Side-chain replacements in a minibinder against a TetR/AcrR family regulator

The starting design is a helical minibinder of 67 residues that lays its second and third helices against a mostly helical surface of its target, a TetR/AcrR family transcriptional regulator from Eubacteriales. Every structure and binding effect described here is a computed prediction, and nothing has been measured.

Target sequence: MAKEYGEMFLDSFLELAKEKEYTKISIVDLTERCSVSRQAFYYHYKSIDDMVIKNVNKEVNNICNDINESDSWHDSATKFIEAVEKYRFVIKSVLCSKKSLDAIDLLNKSTEKFIRAFIKSRHKEDKFSDFLYTCCQYTFTGLIISEMKNDSPNLMNILNKIDERIIK

Starting design: MSLEERIERLAELAEEEIRSNKEESIEEIPDYMRRLVVLAVNTDDRELSEAVVRRLKSIEDSVIEAI

The two are predicted to dock like this:
């Protein structure tokens, strides 16, 4: 019951984000769509921001834990990019707002975690310093942001723009 | 200062740090790259955001080559 509503709130939020700016979506909007009280929302989350962060982190963790040695870069990164695509309208709205630095921070932490998990699955972590990981994650984050500003964005386009020295 | 000029200045600072080949100065490069990402967010001009990405990739390439 409680877990089911937590997922329903996120799904309702993502659908509303297609129609409204992130900052204009209220907890009441979500609870009305789900036909529940605001108390049901607060049982799961402290705020809409908390809901987004918790669910992004959960999804990134699941992607990272499912990477195995036989997965190609294309297969693993597709799952990550599909997760980013799920939040496309939220990311676009927040990047144009006062919360743009928070959105960049969340994207950067997510890309870092994914890249580290992929490199670890290849047993190449000895070749990558924390410094190099940080540089690669900012490039990946920049690729995502730039693609989202295209007239007809296709985030799968960035898969071919990653340096082969990182993904081999 | 225009966004284009800010992008160029940050990229130049990062390139200078890489050329210096000093370990303590190299630690500033991730901050320059973070700031470049912020500039990409602040522009609606696709050519400028693509310029940021080209600069990020150039910096990344130089860092990888330095290891």
């Amino acid at each position: 019951m409680a877990k089911e509503y937590g997922e329903m709130f996120l799904d309702s939020f993502l659908e509303l984000a297609k129609e409204k700016e992130y900052t204009k979506i209220s907890i009441v909007d979500l609870t009305e769509r789900c036909s529940v009280s605001r108390q049901a929302f607060y049982y799961h989350y402290k705020s809409i921001d908390d809901m987004v962060i918790k669910n992004v982190n959960k999804e990134v963790n699941n992607i990272c834990n499912d990477i195995n040695e036989s997965d190609s870069w294309h297969d693993s990164a597709t799952k990550f990019i599909e997760a980013v695509e799920k939040y496309r309208f939220v990311i676009k709205s927040v990047l144009c707002s006062k919360k743009s630095l928070d959105a960049i921070d969340l994207l950067n932490k997510s890309t870092e975690k994914f890249i580290r998990a992929f490199i670890k699955s290849r047993h190449k972590e000895d070749k990558f310093s924390d410094f190099l990981y940080t540089c690669c994650q900012y490039t990946f984050t920049g690729l995502i942001i730039s693609e989202m500003k295209n007239d007809s964005p296709n985030l799968m386009n960035i898969l071919n723009k990653i340096d082969e020295r990182i993904i081999k | 200062m225009s966004l284009e000029e800010r992008i160029e200045r940050l990229a130049e600072l990062a390139e200078e740090e890489i050329r210096s080949n000093k370990e303590e100065s190299i630690e500033e490069i991730p901050d320059y790259m973070r700031r470049l990402v912020v500039l990409a967010v602040n522009t609606d001009d696709r050519e400028l955001s693509e310029a940021v990405v080209r600069r990020l990739k150039s910096i990344e390439d130089s860092v990888i080559e330095a290891i």

The binder's second helix presents a largely nonpolar face. Ile26, Ile29 and Pro30 gather around the target's Phe131, while Met33, Arg34 and Val37 lie against its Tyr138. Further along, the binder's Val38 and Val41 reach a patch formed by the target's Leu95, Leu101, Ile104 and Ile145. The third helix runs back from the target's Asn150 and Asp151, past Leu143 and Thr139, to Asp163, Arg165 and Ile166. Each trial makes one replacement in the current lead, the best design so far, and is judged against it.

Trial 1 makes the replacement Ile26Lys in the binder's second helix, where the isoleucine rests on the target's Phe131. The change is predicted to be beneficial, and the variant becomes the current lead. Lysine keeps the contact with Phe131 and finds no new partner, so the contacts do not explain the gain. One possibility is that its carbon chain covers the ring adequately while its charged tip suits a partly exposed position.

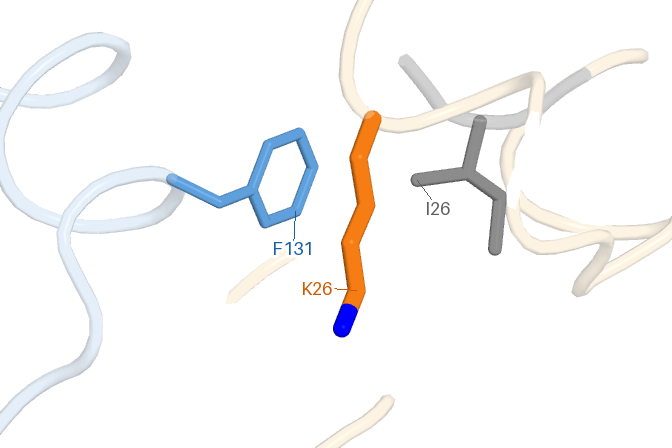
Ile26Lys beside the target's Phe131, with the old side chain in gray, the new one in orange and the target in blue. Only one of the repeated predictions is pictured each time, with dashes for its possible hydrogen bonds; the discussion ignores those that don't recur across predictions.

Trial 2 tests Glu60Phe in the third helix. The glutamate lies against the target's Cys136, Thr139 and Ile166, close to the like charge of Asp163. This variant is expected to be a much weaker binder, and Glu60 stays. The phenylalanine touches the target's Cys135 and Cys136 but gives up Thr139 and Ile166. Elsewhere, the binder's Ile64 loses the target's Arg165, although its Arg46 recovers a salt bridge to Asp151 that the starting design has and the current lead lacks. The ring probably fits this space too poorly for the removal of a charge repulsion to pay off.

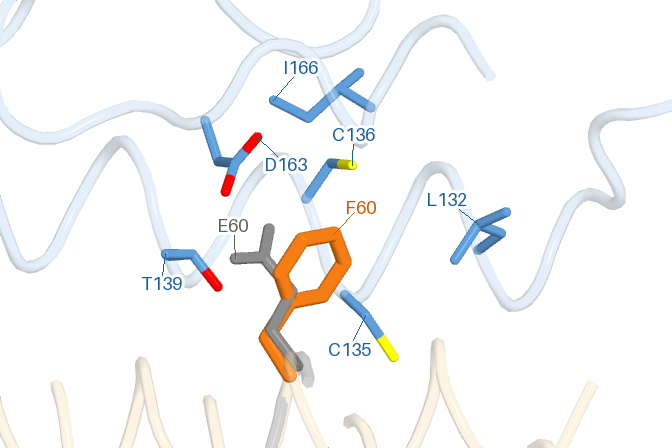
Glu60Phe among target residues including Cys135, Cys136, Thr139, Asp163 and Ile166.

In trial 3, Ser25Thr alters a second-helix residue that only grazes the target's Phe131. The replacement is predicted to be neutral and is not carried forward. Threonine makes no lasting contact with the target, which suggests that this position is too peripheral for an extra methyl group to matter.

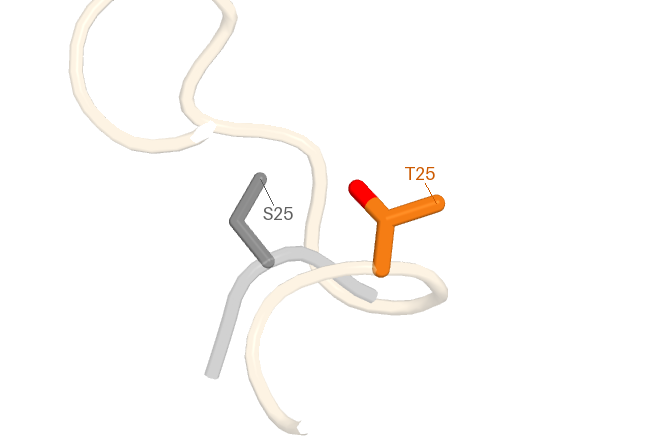
Ser25Thr, with no target residue near enough to be drawn.

Trial 4 turns to Met33Leu, in the middle of the second helix, where methionine nestles against the target's Cys135 and Tyr138. The prediction is that this is very harmful, so methionine is retained. The variant has no reliably modelled placement on the target, and its contacts cannot be read. Both residues are nonpolar, so shape is the likely issue: methionine is slender and flexible, whereas leucine is shorter and branched.

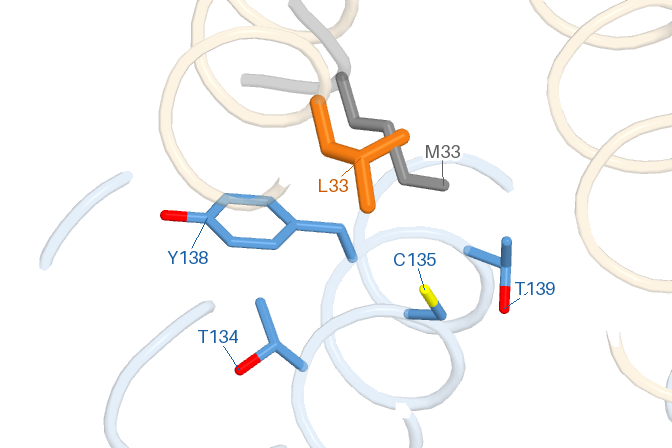
Met33Leu with the target's Thr134, Cys135, Tyr138 and Thr139.

The replacement in trial 5 is Ala40Arg, near the end of the second helix, where alanine brushes the target's Ile145 and Lys149. It is predicted to be strongly deleterious and is dropped. Arginine lies against the target's Ser146 and Lys149 and makes a backbone hydrogen bond with the latter, but it also brings positive charges together. New salt bridges, from the binder's Arg34 to Asp105 and from its Asp44 to Lys149, do not compensate. The added bulk may be hard to accommodate, with repulsion from Lys149 compounding the cost.

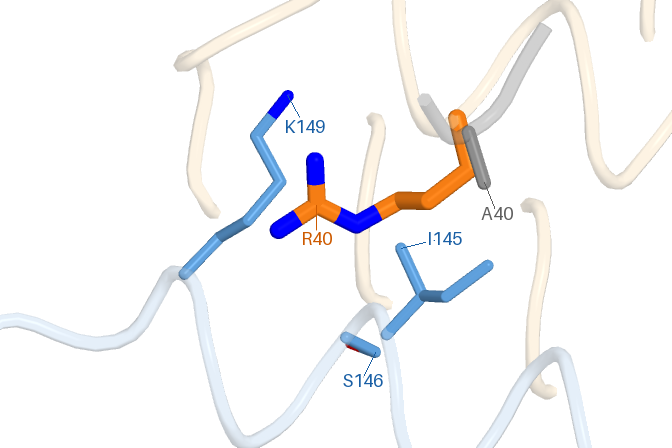
Ala40Arg next to the target's Ile145, Ser146 and Lys149.

Trial 6 introduces Ser49Leu in the third helix, at a serine that forms a hydrogen bond with the target's Ser146. A much weaker binder is expected, and the current lead stands. Leucine touches the target's Ser146 and Lys149 but has no hydroxyl to continue the bond. The binder's Lys57 also loses its hydrogen bond to the backbone of the target's Lys161. A larger nonpolar group seems to be a poor substitute for a small polar partner here, and may disturb how the helix sits.

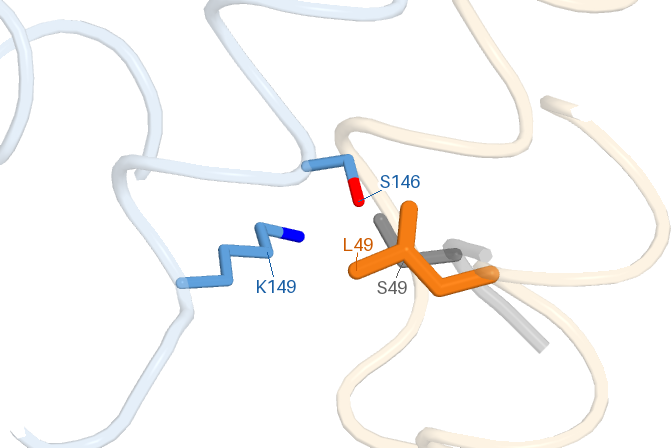
Ser49Leu facing the target's Ser146 and Lys149.

Trial 7 examines Arg34Gln in the second helix, where the arginine lies along the target's Tyr138. This replacement is predicted to be very harmful, and Arg34 remains. No dependable bound arrangement emerges for the variant. Arginine offers an aromatic ring both a long carbon chain and a flat, positively charged end, and the shorter, neutral glutamine plausibly cannot match that combination.

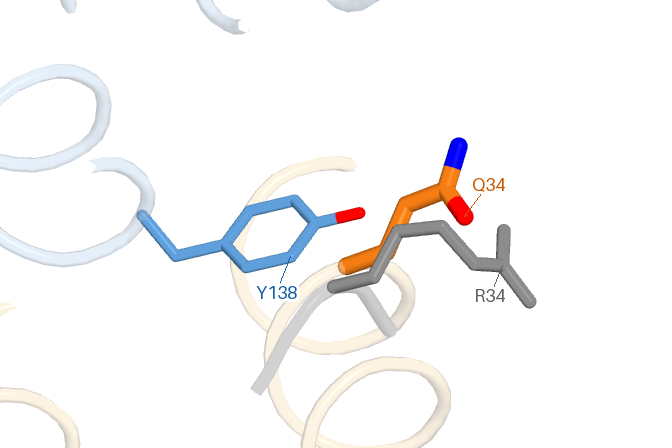
Arg34Gln beside the target's Tyr138.

In trial 8, Asp61Trp changes a third-helix residue that forms a salt bridge with the target's Arg165 while sitting near the like-charged Asp163. The effect is predicted to be strongly deleterious, so aspartate is kept. Tryptophan rests against Arg165, but the salt bridge is gone. The charge pairing appears to be worth more than the ring contact and the relief from Asp163 together.

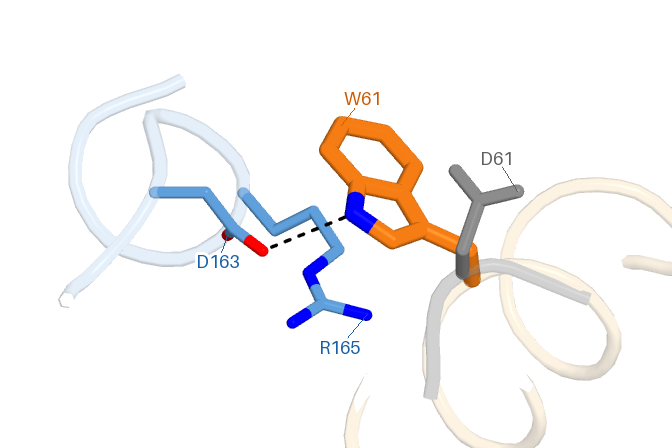
Asp61Trp with the target's Asp163 and Arg165.

Trial 9 makes the replacement Arg46Phe near the start of the third helix. In the current lead, this arginine touches the target's Asn150 and forms a hydrogen bond with it. The variant is expected to be a far weaker binder and is set aside. Phenylalanine contacts the target's Ser146, Lys149 and Asn150, the hydrogen bond disappears, and the binder shifts on the target. This polar stretch probably needs a partner that can donate hydrogen bonds, which a bare ring cannot do.

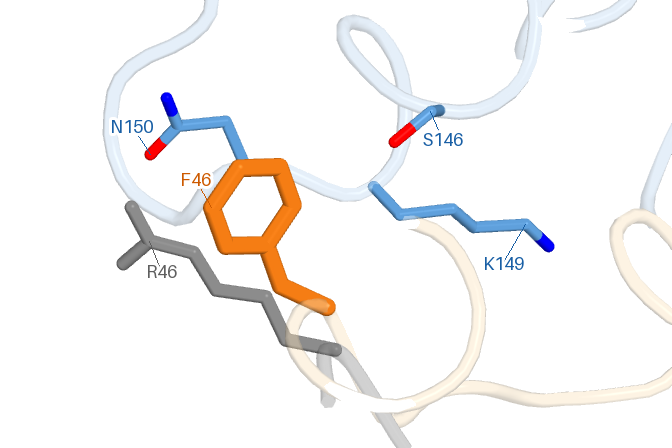
Arg46Phe near the target's Ser146, Lys149 and Asn150.

Trial 10 tests Ile64Glu, toward the far end of the third helix, where isoleucine sits against the target's Asp163, Arg165 and Ile166. It is predicted to be highly deleterious, and Ile64 stays. The variant cannot be placed on the target with confidence. Although the nearby Arg165 might seem to invite an acid, glutamate would give up nonpolar contact with Ile166 and add negative charge beside Asp163, either of which could account for the result.

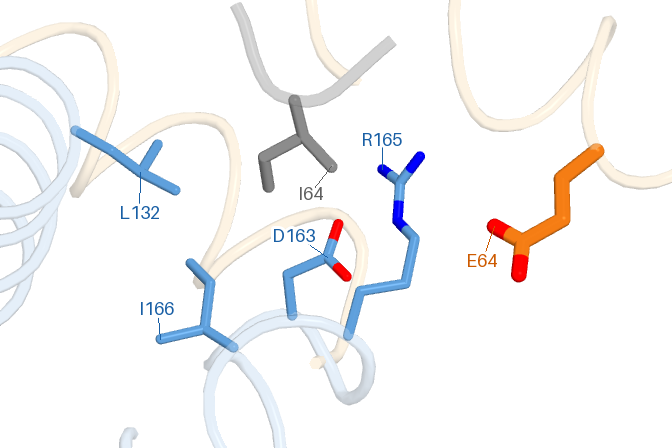
Ile64Glu, with the variant laid onto the earlier design's pose, near the target's Leu132, Asp163, Arg165 and Ile166.

Trial 11 brings Pro30Arg to the second helix, where proline meets the target's Phe131 and Thr134. The replacement is predicted to be very harmful and is not adopted. Arginine keeps both contacts, and the binder's Val53 gains one with the target's Gly142, so the contacts offer no clear explanation. Proline's compact ring, or the way it constrains the backbone, may be what matters.

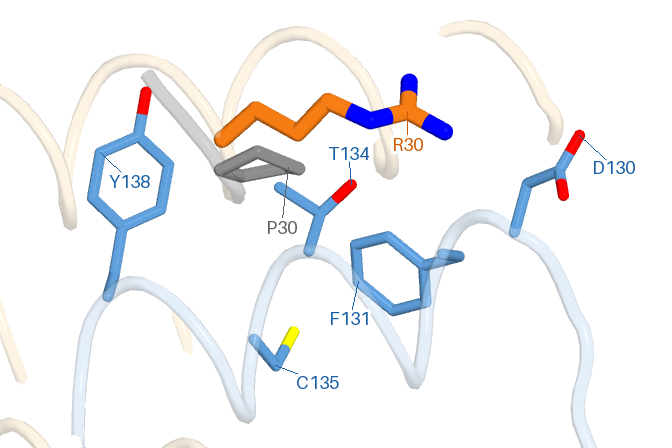
Pro30Arg with target residues including Phe131, Thr134 and Tyr138.

In trial 12, Asn42Arg changes a residue at the end of the second helix that has no persistent contact with the target. The variant is expected to be a stronger binder and becomes the current lead, carrying Lys26 along with Arg42. The new arginine just reaches the target's Leu101, and the binder's Arg46 regains its salt bridge with Asp151. The benefit may be indirect, perhaps through a small adjustment of the turn into the third helix. That bridge cannot be the whole explanation, since it also appears with Glu60Phe.

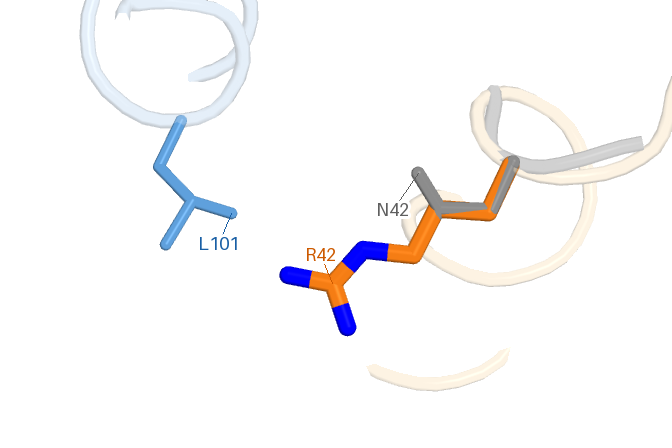
Asn42Arg near the target's Leu101.

Trial 13 returns to the binder's arginine on the target's Tyr138, this time with Arg34Tyr. The change is predicted to be strongly deleterious, and arginine is again retained. Tyrosine keeps the contact with Tyr138 and adds the target's Ile104, while the binder's Val63 picks up Cys135. Extra contact therefore does not make up for the arginine. Glutamine and tyrosine both lack its positive charge and its long, flexible chain, so either feature may be what this site favors.

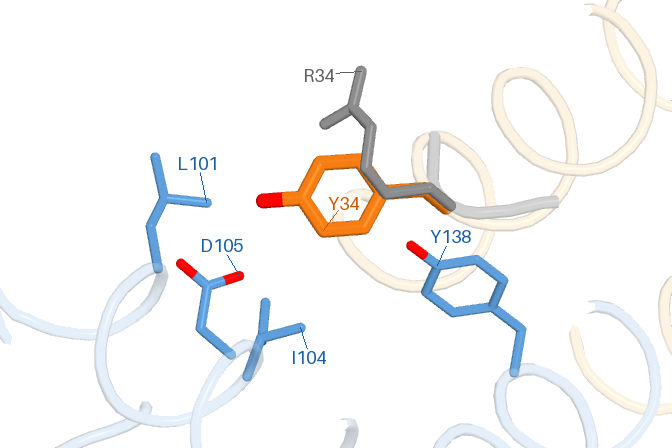
Arg34Tyr among the target's Leu101, Ile104, Asp105 and Tyr138.

Trial 14 examines Leu56Phe in the middle of the third helix. Leucine rests on the target's Thr139 and shares a backbone hydrogen bond with it. A far weaker binder is expected, so Leu56 stays. The modelling yields no trustworthy position for this variant on the target. A likely reason is that the helices approach too closely here to admit a larger, rigid ring.

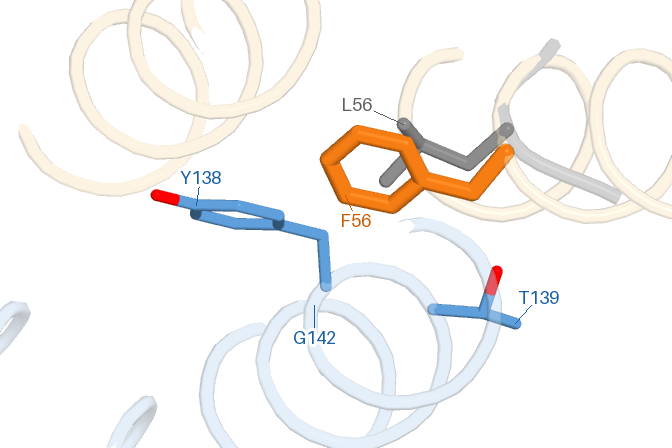
Leu56Phe opposite the target's Tyr138, Thr139 and Gly142.

Trial 15 applies Glu60Phe again, now in the lead that contains Arg42. The glutamate still touches the target's Cys136, Thr139 and Ile166, near Asp163. Once more the replacement is predicted to be very harmful and is discarded. This time no convincing bound arrangement is found. The agreement between the two backgrounds supports the inference that the ring is a poor fit.

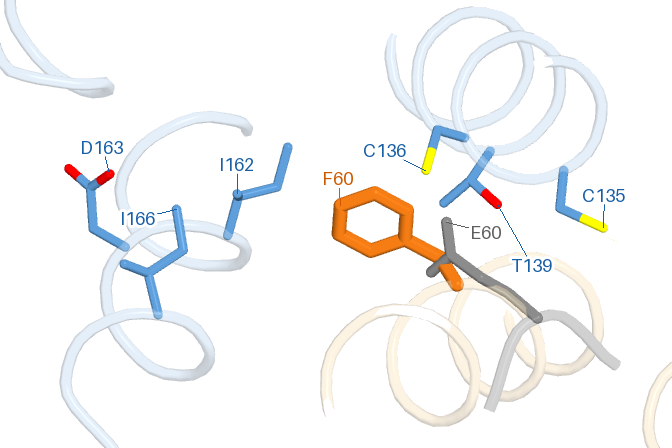
Glu60Phe with target residues including Cys135, Cys136, Thr139, Asp163 and Ile166.

Trial 16 makes the replacement Ala40Leu, at the second-helix alanine that lightly touches the target's Ile145 and Lys149. It is predicted to be deleterious, though less severely than arginine was, and alanine remains. Leucine lies against the target's Gly142 and Ile145 and has a backbone hydrogen bond with Lys149. The binder's Arg34 gains a salt bridge to Asp105 and its Val63 reaches Leu132 and Cys135, but its Val53 loses Leu143. Since both a charged and a nonpolar replacement fare worse than alanine and alter distant contacts, size is the likely common problem.

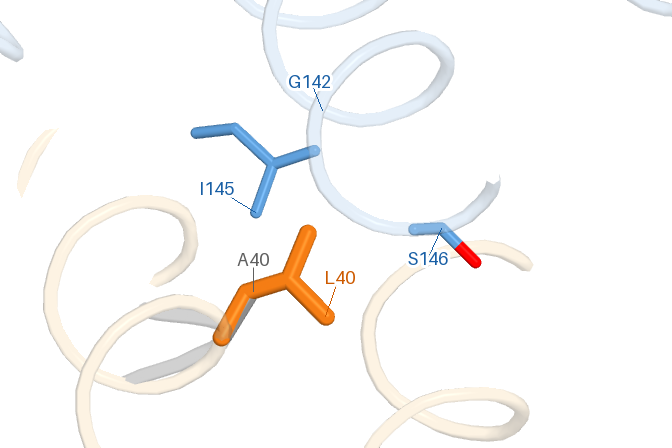
Ala40Leu beside the target's Gly142, Ile145 and Ser146.

Trial 17 tests Glu60Arg, reversing the charge of the binder residue that lies on the target's Cys136, Thr139 and Ile166 beside Asp163. The variant is expected to be a much weaker binder, and the current lead is unchanged. Arginine does form a salt bridge with Asp163 and touches Cys135, Cys136 and Thr139, but it loses Ile166. The binder's Val37 gains the target's Ile104, while Val38 leaves Leu101, Ile64 leaves Asp163, and Arg46 loses its bridge to Asp151. Like phenylalanine, arginine is bigger than glutamate and lacks its negative charge. Both move toward Cys135 and away from Ile166, which suggests that fit outweighs the pairing with Asp163.

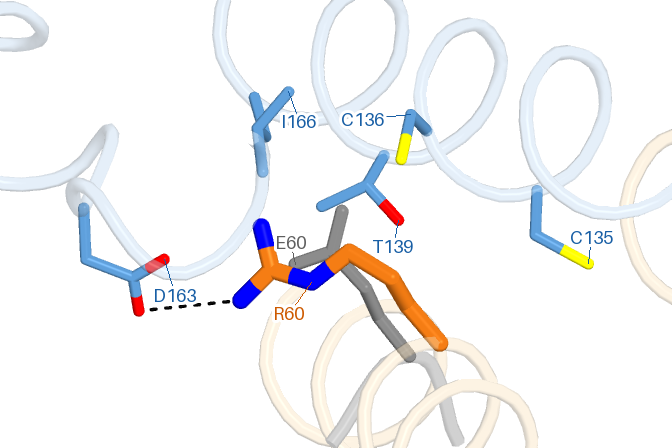
Glu60Arg among the target's Cys135, Cys136, Thr139, Asp163 and Ile166.

The best design overall carries Ile26Lys and Asn42Arg. It is expected to be a much stronger binder than the starting design, and its interface is modelled with confidence.

Final design: MSLEERIERLAELAEEEIRSNKEESKEEIPDYMRRLVVLAVRTDDRELSEAVVRRLKSIEDSVIEAI

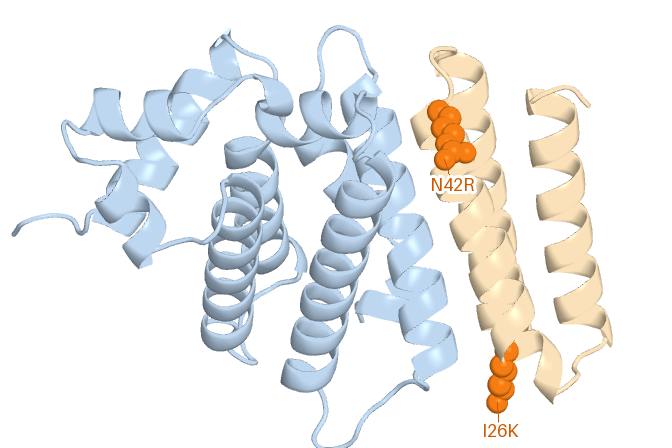
The whole final complex, with the target in pale blue, the binder in pale orange and the side chains that differ from the start as orange spheres.

For this target, the predictions favor keeping the closely fitted center of both binder helices. That means compact Pro30 against the target's Phe131 and Thr134, flexible Met33 against Cys135 and Tyr138, and long, positive Arg34 along Tyr138. It also means a small residue at binder position 40, leucine at 56 against Thr139, glutamate at 60 despite the nearby Asp163, and nonpolar Ile64 against Ile166. The binder's Ile29, Val37, Val38, Val41, Val53 and Val63 supply further nonpolar contact, though no trial tests them.

Around that center, the predictions favor matched polar partners: the binder's Arg46 for the target's Asn150 and Asp151, Ser49 for Ser146, and Asp61 for Arg165. The predicted gains come from long, positively charged side chains at the edges, at binder positions 26 and 42. They argue against enlarging the residues at 30, 40, 56 or 60, trading the polar partners for large hydrophobic groups, putting an acid at 64, or taking an added contact or salt bridge as sufficient evidence of a better design.